# Nanobody interface design against an Actinocrinis STAS domain

The target is a STAS domain-containing protein from Actinocrinis sp., and the binder is a 112-residue nanobody. All structures here are modelled, so every binding effect is a prediction rather than a measurement.

Target sequence: MERFEVGVGPAEEGDRVVTVRGELDLAAADQLWETIEPLLLPGTLVVLDGMDMTFLDSSGLRVLLQAHKRAESEGAVFRIVAPQQAVQRVLDLAGAAGYLQMRDDVPSALAG

Starting nanobody: EVQLVESGGGLVQAGGSLRLSCVASGIMNNYRIMAWYRQPPGNERDWVATIFGFFPNYADSVKGRFTVSRDNAKNTLYLQMNSLEPEDTATYYCWDLDSGIWGQGTLVTVSS

Numbering is sequential along each chain, not by an antibody scheme. The starting design sits on a largely helical surface. In CDR1, Tyr31 rests against target Arg62 and makes a backbone hydrogen bond to target Ser58, while Ile33 contacts target Ser58, Leu61 and Ala94. In CDR2, Thr50 meets target Ala94, and Phe52 lies on target Leu61 and Leu65. In CDR3, Trp95 and Leu97 contact target Leu93 and Val90, respectively, and Asp98 hydrogen-bonds to target Ser58 near the like charge of target Asp57.

Each candidate is built from and compared with the parent, the best design up to that point.

## CDR1 and CDR2 at the helical face

Introduce N30A and T50I, and the prediction is a decline in binding. Binder Asn30 has no stable contact to lose, whereas Thr50, which lies against target Ala94, trades its hydroxyl for more bulk. The candidate cannot be placed reliably, so the cause stays open and the parent is retained.

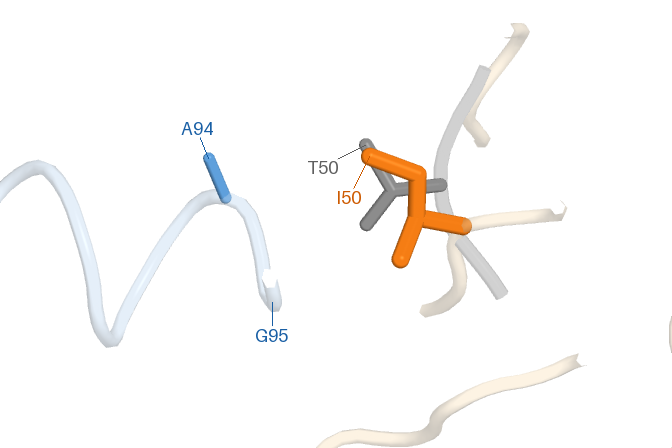
T50I beside target Ala94 and Gly95, with the old side chain gray, the new one orange and target residues blue. Throughout, dashed lines are the polar contacts of just the one model drawn; the text goes by what most predictions agree on, which may be fewer bonds.

For Y31T with P56T, predicted binding improves greatly. With the smaller threonine, the backbone hydrogen bond of binder position 31 moves from target Ser58 to Arg62. Binder Ile33 gains a backbone bond to target Ser58, and binder Trp47 and Phe55 reach target Leu93 and Ala96, respectively. Position 56 makes no lasting contact either way, though replacing proline may relax the loop. Both changes enter the parent.

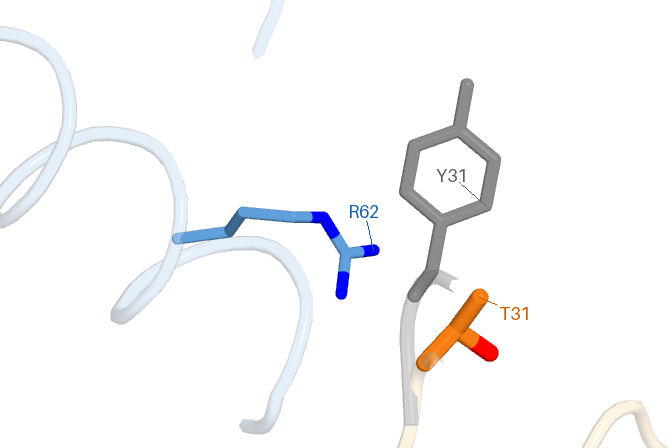
Y31T beside target Arg62.

The combination of M28L, T31G, F52W and N57Y seems to hurt predicted binding badly. In the parent, binder Met28 has no consistent contact, Thr31 bonds to target Arg62, Phe52 covers target Ser58, Leu61, Arg62 and Leu65, and Asn57 bonds to the backbone of target Asp92 and Leu93. No dependable complex emerges to show which change matters, and none is kept.

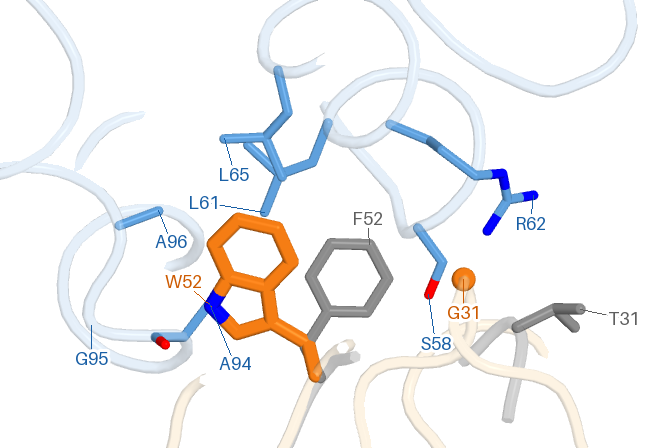
F52W and T31G, laid onto the parent's pose, near target Ser58, Leu61, Arg62 and Leu65.

T31N, F52W, F54D and N57W give what is likely a better binder than the parent, in a shifted pose. Binder Trp57 gives up the asparagine's bonds but lies across target Leu65, Gly95, Ala96 and Tyr99, hydrogen-bonding to the backbone of Ala94 and Gly95. An indole suits this mix of nonpolar surface and exposed backbone. Binder Trp52 covers target Arg62, Leu65, Gln66 and Lys69, Asn31 keeps the backbone bond to target Arg62 and adds packing, and Asp54, like Phe54, finds no steady partner.

Binder Ile33 leaves target Ser58 and packs against Leu61. In the framework, Trp47 moves from target Leu93 to Ala94, and Tyr37 bonds to the target Leu93 backbone. All four changes are carried forward and share the credit.

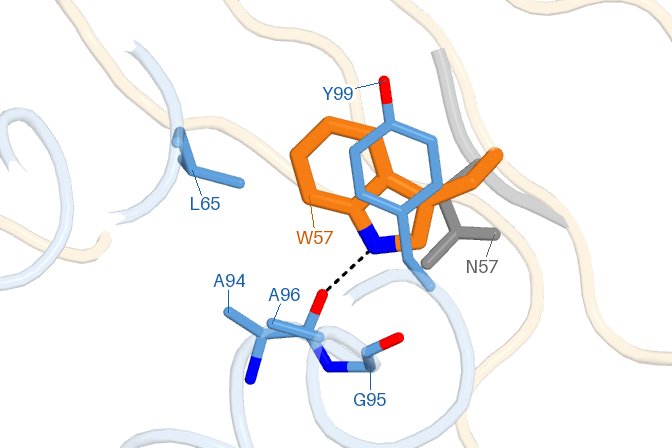
N57W near target Leu65, Ala94, Gly95, Ala96 and Tyr99, with the old binder laid onto the new pose.

## Around target Ser58 and Arg62

Upon N31D and D98Q, the complex is predicted to form less readily. Binder Asp98 hydrogen-bonds to target Ser58 and forms a salt bridge with Arg62, but neutral Gln98 only grazes them. Binder Asp31 keeps its backbone bond to target Arg62 while losing the packing. An acid at 31 apparently does not replace the one at 98, and the parent stands.

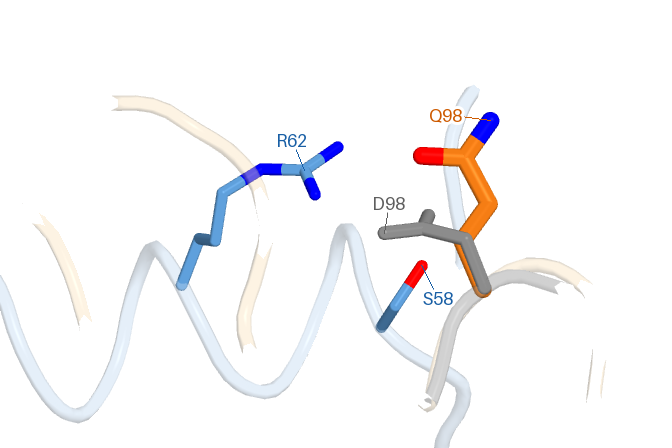
D98Q beside target Ser58 and Arg62.

Introduce N31Y, T50V, F55Q and D98E, and a steep decline in binding is expected. Binder Val50 lacks the hydroxyl with which Thr50 can bond to the target Ala94 backbone. Gln55 removes a ring from target Lys69, while Tyr31 and Glu98 alter two binder partners of target Arg62. The modelled placement is too uncertain to separate these effects, and the candidate is dropped.

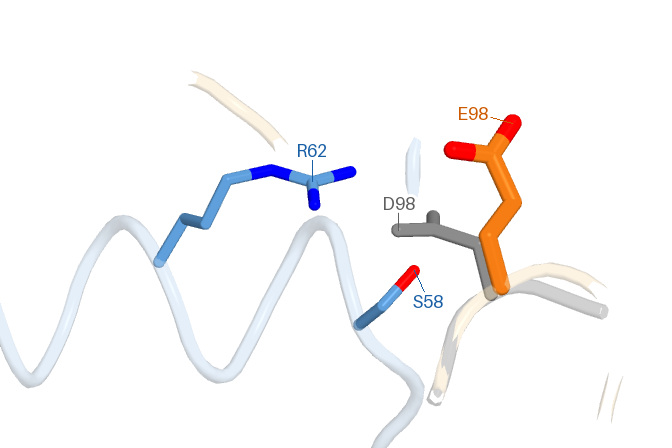
D98E, laid onto the parent's pose, beside target Ser58 and Arg62.

With N31Y and W95R, predicted binding holds. Binder Tyr31 retains the backbone bond and packing at target Arg62 and adds another hydrogen bond to it. Binder Arg95 scarcely reaches target Leu93, which Trp95 covers in the parent, but binder Tyr37 now packs there. Gains and losses may cancel, and the parent is unchanged.

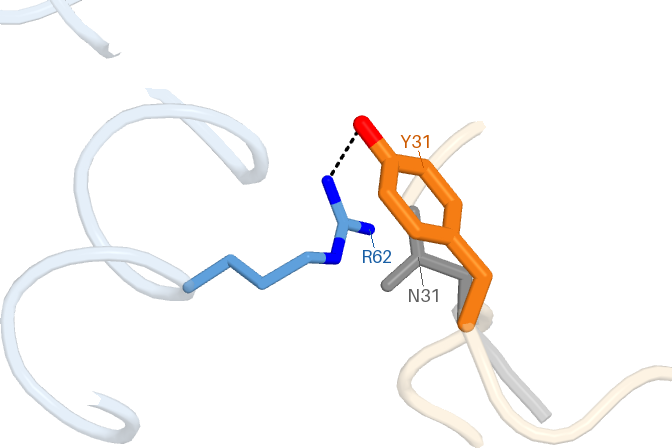
N31Y beside target Arg62.

## The Leu61, Ala94 and Tyr99 surface

Together, N31D, R32K, F55W and W57F seem to weaken predicted binding sharply. Binder Phe57 still meets target Leu65 and Tyr99 but, smaller and without an indole NH, loses the backbone bonds and the packing on Gly95 and Ala96. Binder Asp31 hardly meets target Arg62, and position 32 remains unengaged. Binder Trp55 spreads over target Leu65, Gln66 and Lys69, evidently without making up the loss. None is kept.

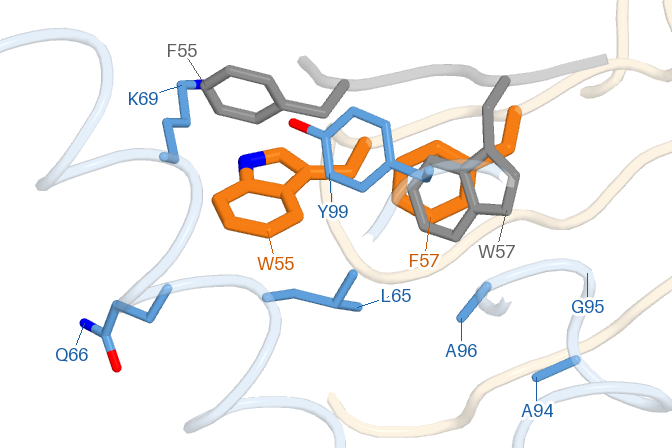
W57F and F55W near target Leu65, Gln66, Lys69, Gly95, Ala96 and Tyr99.

I33V and L97W give what is likely a far poorer binder than the parent. The shorter binder Val33 loses target Leu61, while Trp97 leaves target Ser58 for Asp57, Leu61 and Val90. The pose shifts, and target Arg62 loses both its bond to binder Asn31 and its salt bridge with binder Asp98. The bulky ring may be displacing the nanobody. Both changes are discarded.

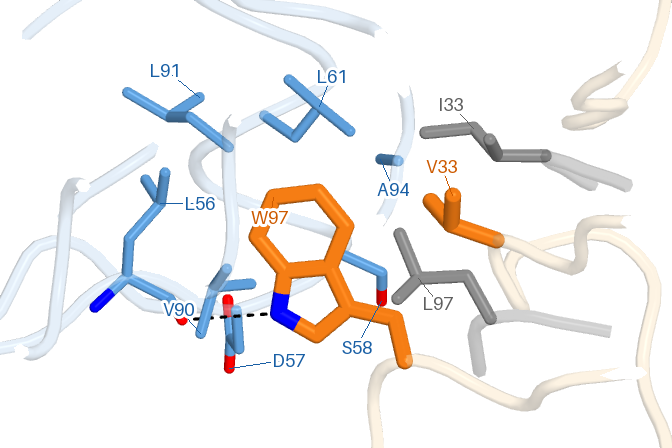
L97W and I33V near target Asp57, Ser58, Leu61, Val90 and Ala94.

Upon T50K and L97Y, the complex is expected to form far less readily. Binder Thr50, bonded to the target Ala94 backbone, becomes long and charged, and binder Leu97, against target Ser58, becomes aromatic. Either could crowd the interface, but no trustworthy arrangement is found to check this. The parent remains.

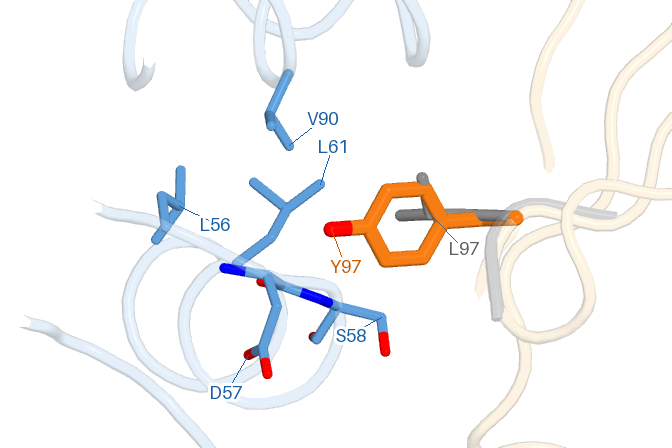
L97Y, laid onto the parent's pose, near target Asp57, Ser58, Leu61 and Val90.

Introduce T50D and F55W, and the result is a large predicted decline. Binder Asp50 loses the bond to target Ala94, and neighbouring Trp57 loses its own, along with its packing on target Gly95 and Ala96. A carboxylate cannot donate to backbone carbonyls, which may explain the disruption. Binder Trp55 adds target Gln66 to its Lys69 contact, but neither change is kept.

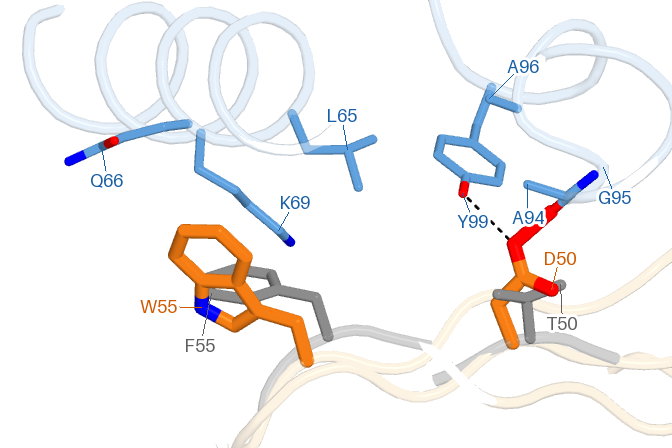
F55W and T50D near target Gln66, Lys69, Ala94, Gly95 and Ala96.

For F55I with L97M, modelled binding improves. Binder Ile55 keeps target Lys69 and adds Tyr99, while Met97 keeps target Ser58 and reaches Leu61. Both aliphatic side chains seem to extend the packing without the bulk of a ring. The pair becomes part of the parent.

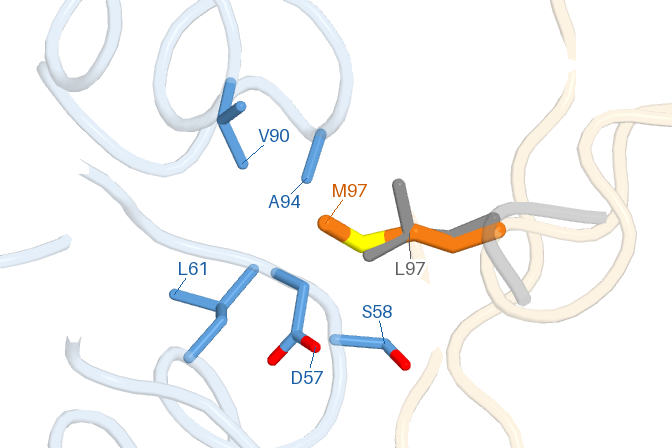
L97M near target Ser58 and Leu61.

## CDR2 and its neighbours beside target Leu65 and Lys69

The set N31Y, R32E, T50V and I55E seems to hurt predicted binding severely. In the parent, binder Asn31 bonds to target Arg62, Arg32 just brushes it, Thr50 bonds to target Ala94, and Ile55 packs on target Lys69 and Tyr99. The new acids might pair with the target's basic residues, but the model settles on no credible pose. The hydroxyl at 50 is again missing, though other causes are possible. The parent stays.

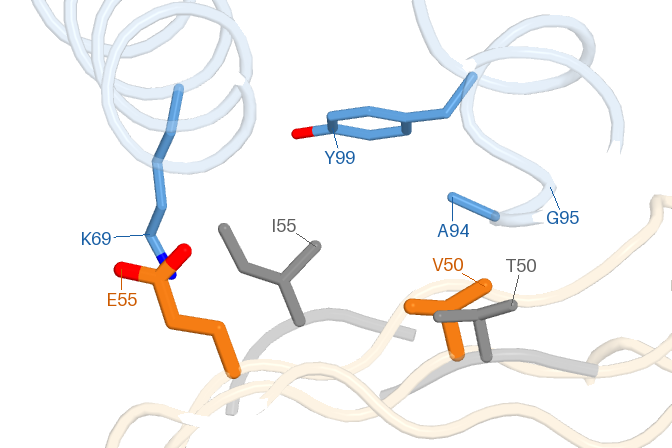
I55E and T50V near target Lys69, Ala94, Gly95 and Tyr99.

W52M and I55Y give what is likely a poorer binder than the parent. Binder Met52 keeps target Arg62 and Leu65 but not Gln66, and Tyr55 keeps target Lys69 while trading Tyr99 for Leu65. Narrower coverage of the site may be responsible, and neither change is adopted.

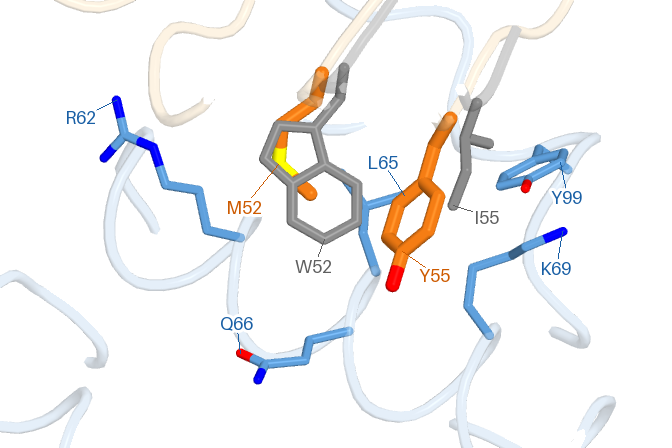
W52M and I55Y near target Arg62, Leu65, Gln66, Lys69 and Tyr99.

Upon I55F and W57K, the modelled complex forms much less readily. Binder Lys57 only skims target Tyr99, forfeiting the tryptophan's packing and backbone bonds, and Phe55 keeps target Tyr99 but loses Lys69. Binder Trp47 also leaves target Ala94. An earlier parent carries Phe55, so the lysine is the likelier cause. The candidate is set aside.

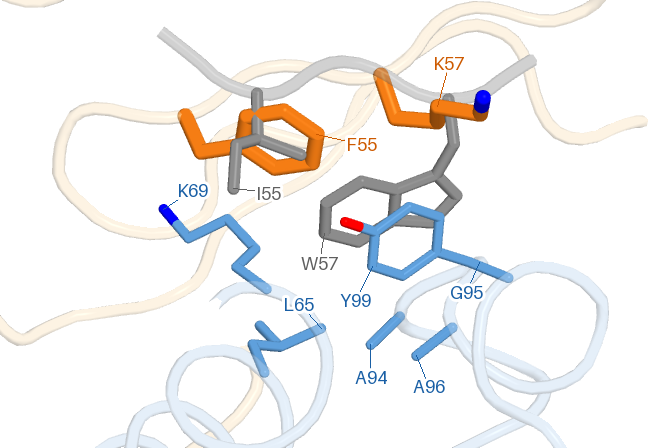
W57K and I55F near target Leu65, Lys69, Ala94, Gly95, Ala96 and Tyr99.

Introduce I33W and W52M, and predicted binding falls steeply. Binder Trp33 keeps target Leu61 and Leu65 but loses Arg62, and Met52 again misses target Gln66. Binder Tyr37 loses its bond to target Leu93, although binder Trp47 gains one to target Ala94. The large ring at 33 may disturb the fit, and the parent is retained.

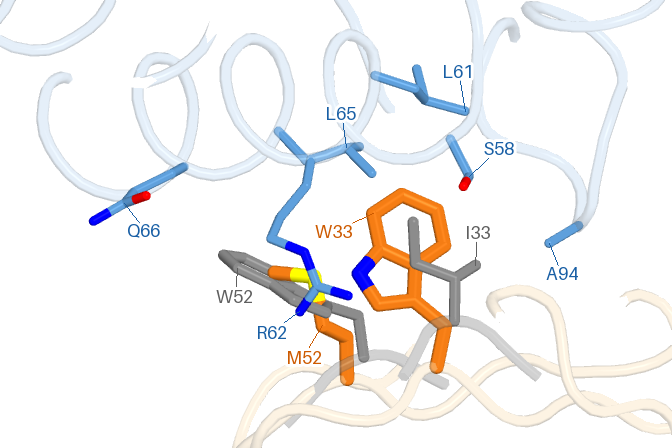
I33W and W52M near target Leu61, Arg62, Leu65 and Gln66.

## The complete interface

The best design is the F55I and L97M candidate, confidently modelled and predicted to bind far better than the start. In total it carries Y31N, F52W, F54D, F55I, P56T, N57W and L97M.

Final nanobody: EVQLVESGGGLVQAGGSLRLSCVASGIMNNNRIMAWYRQPPGNERDWVATIWGDITWYADSVKGRFTVSRDNAKNTLYLQMNSLEPEDTATYYCWDMDSGIWGQGTLVTVSS

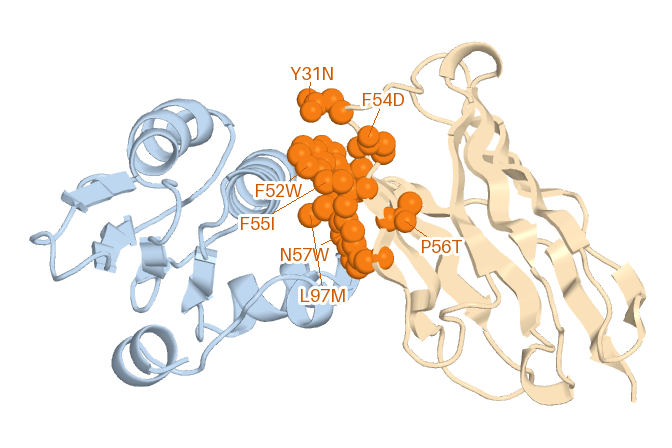
The whole final complex, with the target pale blue, the binder pale orange and side chains that differ from the start as orange spheres.

Because changes come in groups, preferences at single positions are inferences. The predictions favor a binder that covers the target's nonpolar patches while bonding to its exposed backbone at Leu93 to Gly95. Binder Trp57 does both, supported by hydrogen bonds from Thr50 and Tyr37 and packing from Trp47 and Trp95. Along the target surface from Ser58 to Lys69, they favor a broad ring at binder position 52 and medium aliphatic side chains at 33, 55 and 97. Target Ser58 and Arg62 are well served by binder Asp98, while position 31 bonds through the backbone and accommodates asparagine, threonine or tyrosine.

The predictions argue against replacing binder Thr50 or Trp57, removing the charge at 98, resizing Ile33, and placing an aromatic ring at 97.